The target was a MerR family transcriptional regulator from Bacillales.

Target sequence: MKISELSKWTGASVRSIRHYEAKKLISSKRLDNGYRDFDESAIEVIKTIQLYLGLGLTTDQIEGILDCKHHNPQPEMDELCEELLETYESKLNEINNQINLLDAVKHRLEEQVERFRERKAQHDKTGVQS

Starting minibinder sequence: SSLPEIIAEMYRILRLAEAALKSRSVNEMKRVLKIMDEFHSFLLERAAQGDEDAKKLAFEFGAPVSEYEDELLIRIEDLEAAANQ

Backbone model:
């Protein structure tokens, strides 16, 4: 796909996609027609990068993570990977706490919606009788 | 169109892209992006009909066209972001 299409599918700016390509986090190929082509797998890689950026990681840290996973798909832990693991565990705990908070809010809203639906149903029956 | 005419049009379009970047006009940049896409599609269509010169030109100019397209897109993003401030 063209860089502009990849930008549309991911919401990433063209500048960001060029930066990710320059960091070799994604790659492109030159087609026989001379156009640069990004594989569709680049969509998921960019979405993963965006997730990590949203967690507050830098592109250099993300590069380190992707390199660690790429070179050793099974975790052979070195000291660098263990330091990153501690950082991820801390951020994961923070995110899990936010998820739990949002879930509690969602549950309370569901209860309020159900209560309003019950009141409306009772009121409509009374109004119809009236 | 003859091969010399197609080569001349290619260079004219690349000069339009350079001028659009200097102009800082979002509308002009978008217009040139459309012209570049249409011209490349023209070359590909002729290549599909067996025009080996068009095929070679599409391949040889694909990289510089892609670089101008990226630069135009990035400049539009920057200018539109600045206008929203």
């Amino acid at each position: 796909m063209k860089i502009s299409e990849l930008s549309k599918w991911t919401g990433a700016s063209v500048r960001s996609i060029r930066h990710y390509e320059a960091k070799k986090l994604i790659s492109s190929k030159r087609l026989d027609n001379g156009y640069r082509d990004f594989d569709e797998s680049a969509i998921e890689v960019i979405k993963t990068i965006q997730l990590y950026l949203g967690l507050g990681l830098t592109t250099d840290q993300i590069e380190g993570i992707l390199d660690c996973k790429h070179h050793n798909p099974q975790p052979e832990m070195d000291e660098l990977c263990e330091e990153l693991l501690e950082t991820y565990e801390s951020k994961l705990n923070e995110i899990n706490n936010q998820i739990n908070l949002l879930d509690a809010v969602k549950h309370r809203l569901e209860e309020q919606v159900e209560r309003f639906r019950e009141r409306k149903a009772q009121h409509d029956k009374t109004g119809v009788q009236s | 169109s003859s091969l010399p005419e197609i080569i001349a049009e290619m260079y004219r379009i690349l000069r339009l892209a350079e001028a659009a970047l200097k102009s800082r006009s979002v509308n002009e940049m978008k217009r040139v992006l459309k012209i570049m896409d249409e011209f490349h599609s023209f070359l590909l269509e002729r290549a599909a009909q067996g025009d080996e010169d068009a095929k070679k030109l599409a391949f040889e100019f694909g990289a510089p066209v892609s670089e101008y397209e990226d630069e135009l897109l990035i400049r539009i993003e920057d200018l539109e972001a600045a206008a929203n401030q």

All structures and changes in binding described here were computed, not measured.

## Trial 1

The replacements F59L and D70E weakened predicted binding relative to the starting design, the first template (the best design so far). In the binder's third helix, F59 had rested against target R30, D32 and G34, while D70 had formed salt bridges with target R18 and R36. The variant could not be placed reliably, so either the lost ring or the longer acid may have spoiled the fit.

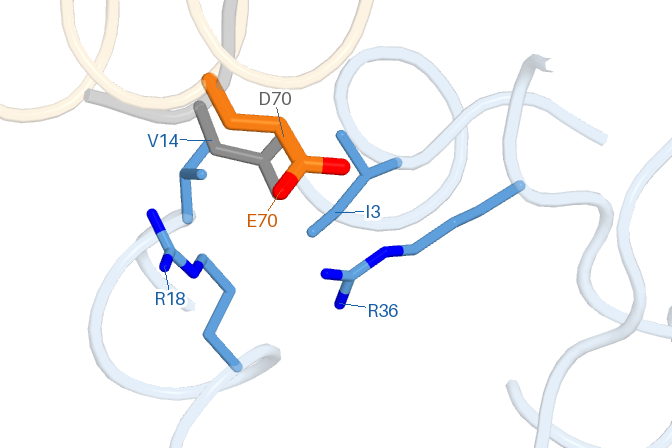
D70E near target I3, V14, R18 and R36, with the old side chain gray, the new one orange and target residues blue. Dashes in these pictures mark polar contacts in a single prediction; only those that persist from model to model count as bonds in the text.

## Trial 2

With A58T and I74Q, computed binding went down sharply. Binder A58 had only grazed target N33 and G34, whereas I74 had packed against target V14 and R15. No dependable complex emerged. Polar glutamine may have suited that packing site poorly, although the branched threonine could also have contributed.

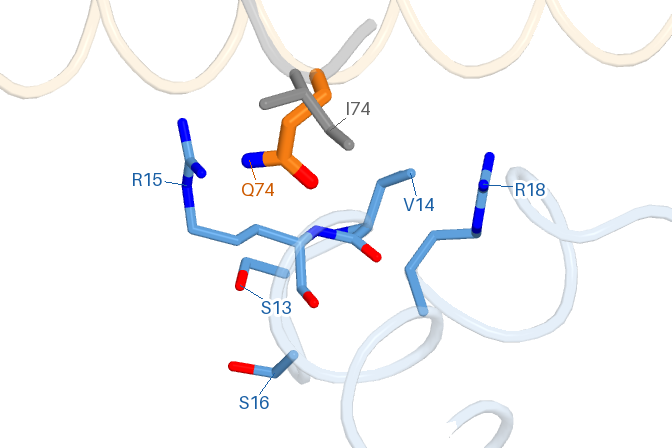
I74Q, overlaid on the template's pose, near target V14 and R15.

## Trial 3

The variant carrying A63D and S66K scored far below the template. Its position on the target was uncertain. Binder A63 had lightly touched target R30 and G34, and S66 had brushed target R36. Lysine may have been repelled by that arginine, and aspartate may have crowded the target backbone.

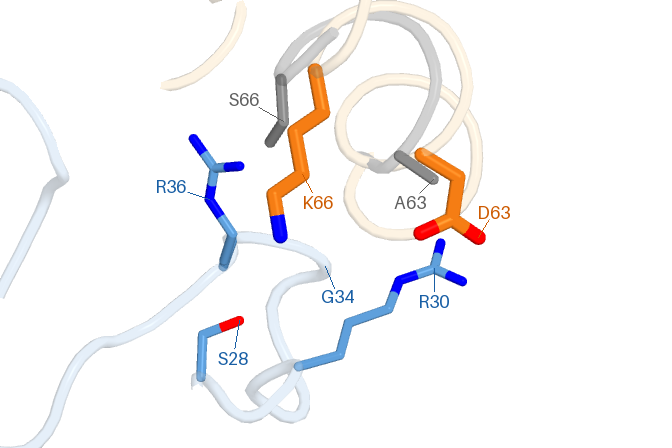
S66K and A63D, overlaid on the template's pose, near target R30, G34 and R36.

## Trial 4

D37E, F59Y and I74F together made predicted binding much weaker. D37, in the binder's second helix, had paired with target K2, and F59 and I74 had supplied packing around target R30 and V14, respectively. Each replacement enlarged a contacting side chain, which suggested crowding, but there was no trustworthy bound structure to confirm it.

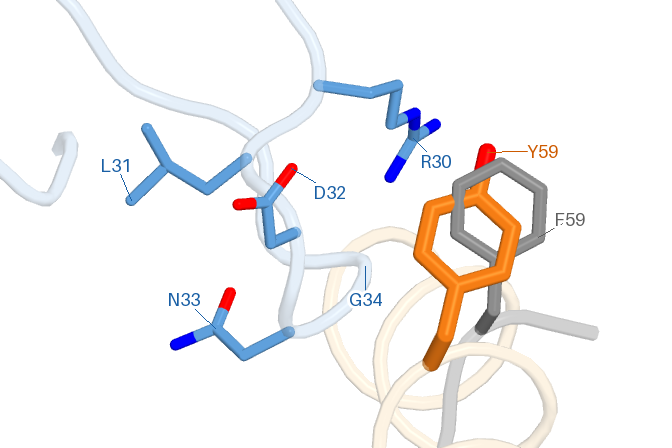
F59Y beside target residues R30 through G34.

## Trial 5

The combination of F59G, E67L and L73R was expected to give a much weaker binder. It removed the binder's F59 ring, the E67 salt bridge to target R18, and the leucine that had lain against target V14. Glycine also tends to destabilize helices, and arginine added positive charge opposite a basic surface. Without a reliable pose, none of these explanations could be preferred.

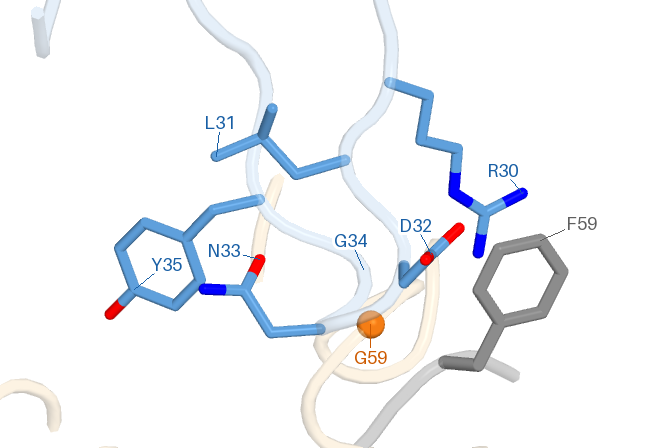
F59G, overlaid on the template's pose, beside target residues R30 through Y35.

## Trial 6

P64A, V65H and E67D strengthened predicted binding, and this variant became the template. Binder H65 packed against target Y35, whereas valine had made no lasting contact. The shorter acid at 67 exchanged its salt bridge to target R18 for bridges to R30 and R36. Nearby, binder A63 settled against target G34, and binder S66 and E69 against target Y35.

Position 64 had no persistent contact before or after, but removing a proline may have regularized the third helix. The benefit could not be assigned to any single replacement.

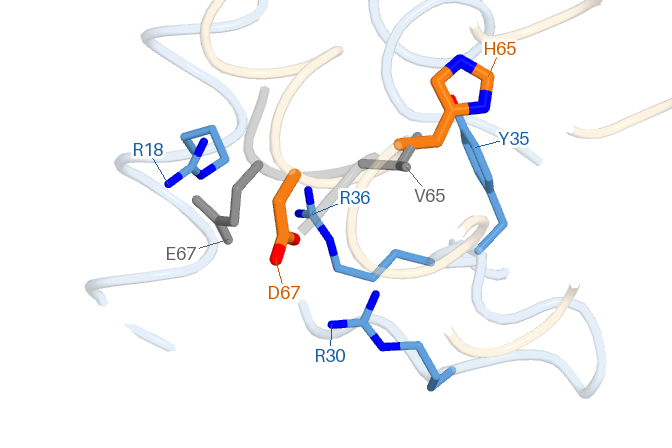
E67D and V65H with target R18, R30, Y35 and R36.

## Trial 7

Computed binding went up with S66D and L73E, and both were carried into the new template. Binder S66 had hydrogen-bonded to target R36. Aspartate kept the bond to that residue's backbone and the packing against target Y35, while adding salt bridges to target R30 and R36. Binder E73 lay against target V14, as leucine had.

Elsewhere, binder E69 traded a hydrogen bond to target Y35 for a salt bridge to K2, binder D70 reached target V14, and binder A63 lost its packing and backbone hydrogen bond with target G34. Charge pairing at 66 plausibly explained the gain, though it was not tested alone.

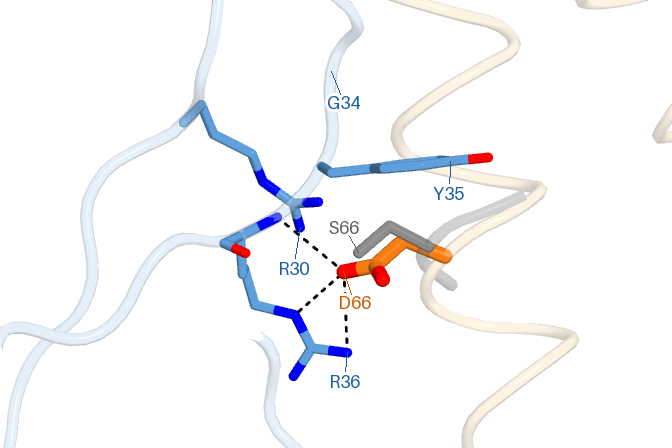
S66D with target R30, G34, Y35 and R36.

## Trial 8

Introducing D67M, E69D and I74R left predicted binding far weaker. The model gave no credible bound arrangement. Methionine could not reproduce the salt bridges from binder D67 to target R30 and R36, and the acid that had reached target K2 was shortened. Arginine at 74 may also have been repelled by target R15, against which isoleucine had packed.

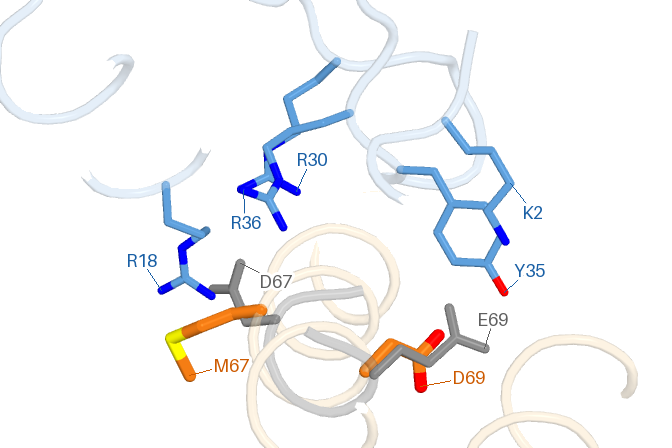
D67M and E69D, overlaid on the template's pose, near target K2, R30 and R36.

## Trial 9

D66V, D70L and E71Y drove computed binding steeply down. All three binder acids had paired with target arginines: D66 with R30 and R36, D70 with R18 and R36, and E71 with R18. Neutralizing them probably removed much of the electrostatic attraction, although the new contacts could not be established.

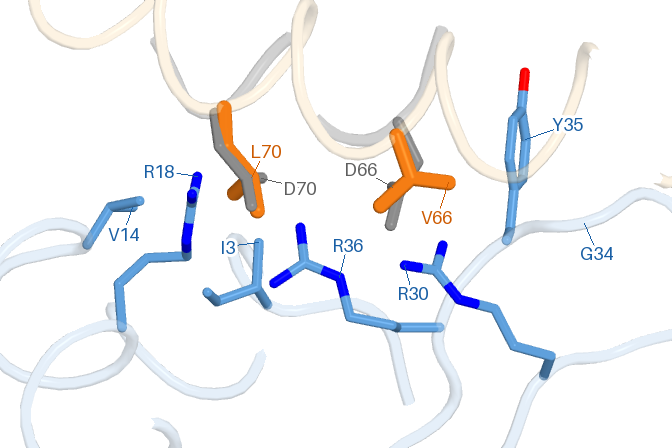
D70L and D66V, overlaid on the template's pose, near target R18, R30 and R36.

## Trial 10

A design with A63P, D67E and D78E scored far below the template. Binder E67 returned to target R18, giving up R30 and R36, while E78 preserved the salt bridge to target R15. Binder D66 lost its bridge to target R36 and its packing against Y35, and binder H40 no longer packed against target N33. A restored bridge from binder D37 to target K2 evidently did not compensate. P63 only grazed target R30, but this proline may have distorted the binder's helix, so the longer acid at 67 could not be blamed alone.

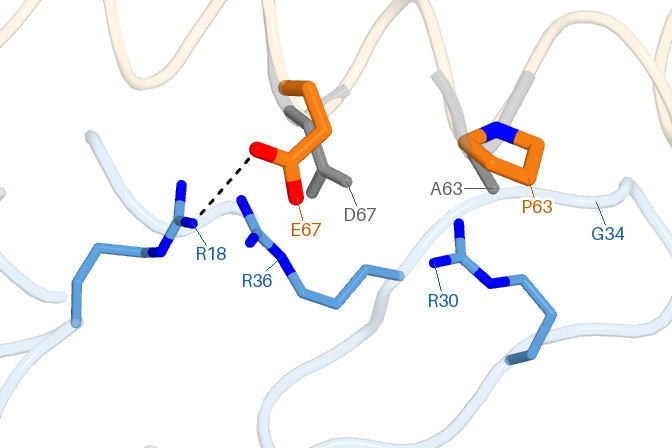
D67E and A63P with target R18, R30, G34 and R36.

## Trial 11

A8E and E69H left predicted binding essentially unchanged, and the template was retained. Position 8, in the binder's first helix, made no sustained target contact in either form. H69 gave up the salt bridge to target K2 without finding another partner, suggesting that this bridge was dispensable.

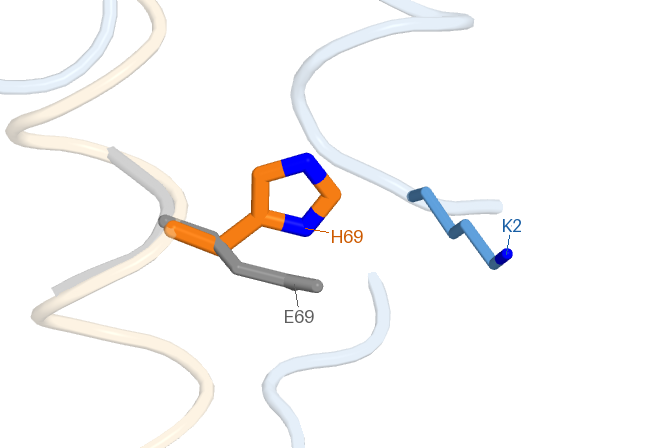
E69H with target K2.

## Trial 12

F59L, A63W and E71W were expected to produce a far weaker binder. Binder F59 had covered target R30, L31, D32 and G34, A63 had skimmed the same segment, and E71 had paired with target R18. No convincing complex was obtained. Reduced packing at 59, excess bulk at 63 and lost charge at 71 were all possible causes.

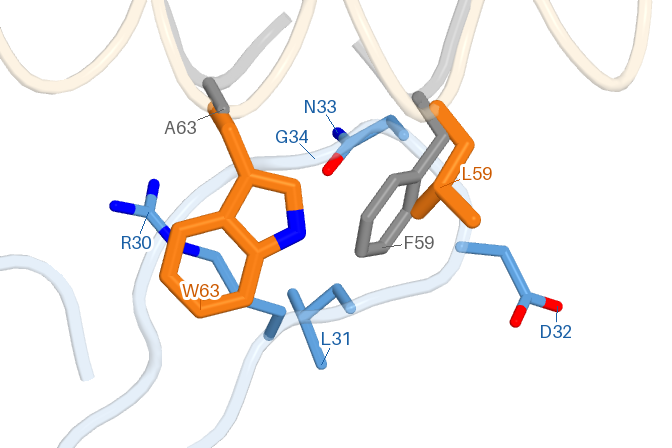
F59L and A63W, overlaid on the template's pose, beside target residues R30 through G34.

## Trial 13

Computed binding fell greatly with D66F and E73A. Phenylalanine could not form the salt bridges that binder D66 had made to target R30 and R36, and alanine offered less surface to target V14. Either loss might have mattered, as the variant's placement remained unresolved.

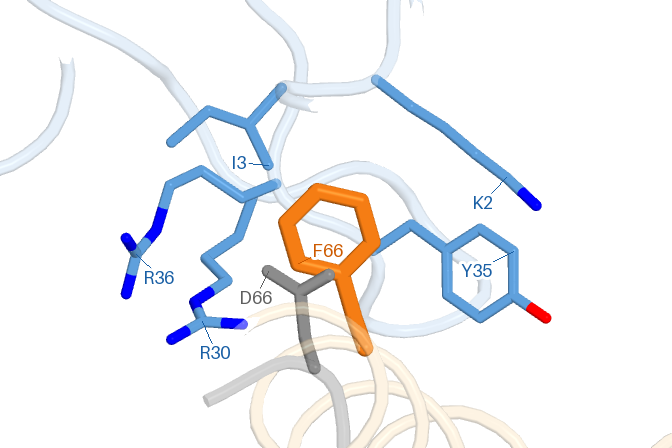
D66F near target R30, Y35 and R36.

## Trial 14

Predicted binding was much weaker after D66Y, E73W and E77T. The charge at binder position 66 was again removed, and a bulky ring was introduced opposite target V14. Binder E77 had packed against target S13 and V14 and hydrogen-bonded to the V14 backbone, which threonine was perhaps too short to reach. The modelled pose was too uncertain to check this.

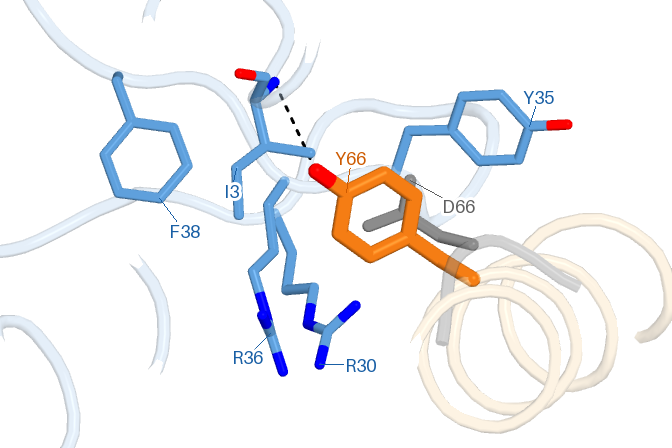
D66Y near target R30, Y35, R36 and F38.

## Trial 15

The variant with E69H, E73L and I76K scored above the template and replaced it. The restored binder L73 packed against target V14, while H69 and K76 made no stable target contacts. The bridge from binder position 69 to target K2 disappeared, as did the bridge from D66 to target R30 and the packing of D70 against target V14.

The contacts alone did not explain the gain. Since E69H had appeared neutral in trial 11, likelier sources were a better hydrophobic match at 73 or an indirect effect of K76. If leucine was preferable, trial 7 had improved despite L73E.

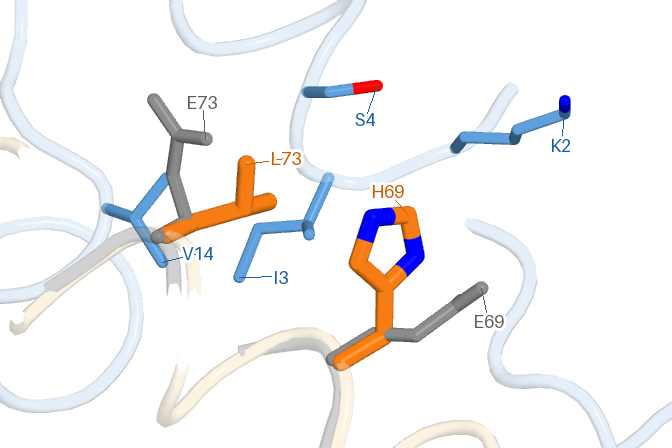
E73L and E69H with target K2, I3, S4 and V14.

## Trial 16

With G62I, L73F and E77D, computed binding dropped far below that of the new template. Binder G62 had lain close to target N33, G34 and Y35, perhaps leaving little room for isoleucine. Phenylalanine added bulk opposite target V14, and aspartate may have fallen short of the target V14 and R15 backbone, to which E77 had hydrogen-bonded. No reliable complex was available to distinguish these effects.

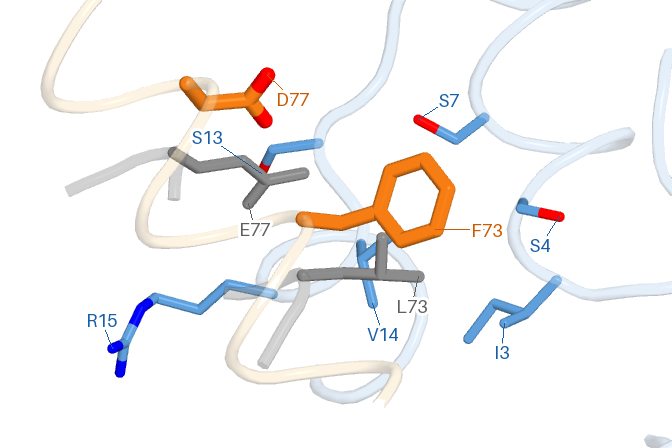
E77D and L73F near target S13, V14 and R15.

## Final design and target preferences

The best design came from trial 15 and had far stronger predicted binding than the start. It carried P64A, V65H, S66D, E67D, E69H and I76K.

Final sequence: SSLPEIIAEMYRILRLAEAALKSRSVNEMKRVLKIMDEFHSFLLERAAQGDEDAKKLAFEFGAAHDDYHDELLIRKEDLEAAANQ

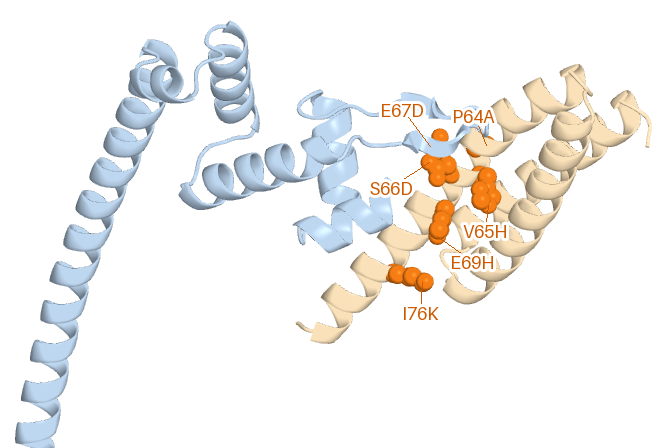
The final complex, with the target pale blue, the binder pale orange and side chains that differ from the start shown as orange spheres.

The predictions favored an acidic third helix facing the target's arginines: binder D66 paired with R36, D67 with R30 and R36, D70 with R18 and R36, and D78 with R15. Hydrophobic packing flanked the central acids, with binder F59 against the target segment from R30 to G34, L73 against target V14, and I74 against target V14 and R15. Binder H40 and H65 offered rings that both packed against and hydrogen-bonded to target Y35, L44 touched target N33, and E77 had the length to reach the target backbone at V14 and R15.

Because replacements were always combined, individual preferences remained inferences. The predictions favored small residues at binder positions 62 and 63 and no proline at 63 or 64, and they tolerated loss of the acid at 69. They disfavored variants that neutralized the central acids, placed positive charge at 66, 73 or 74, put aromatic bulk at 73, or replaced F59, I74 or E77.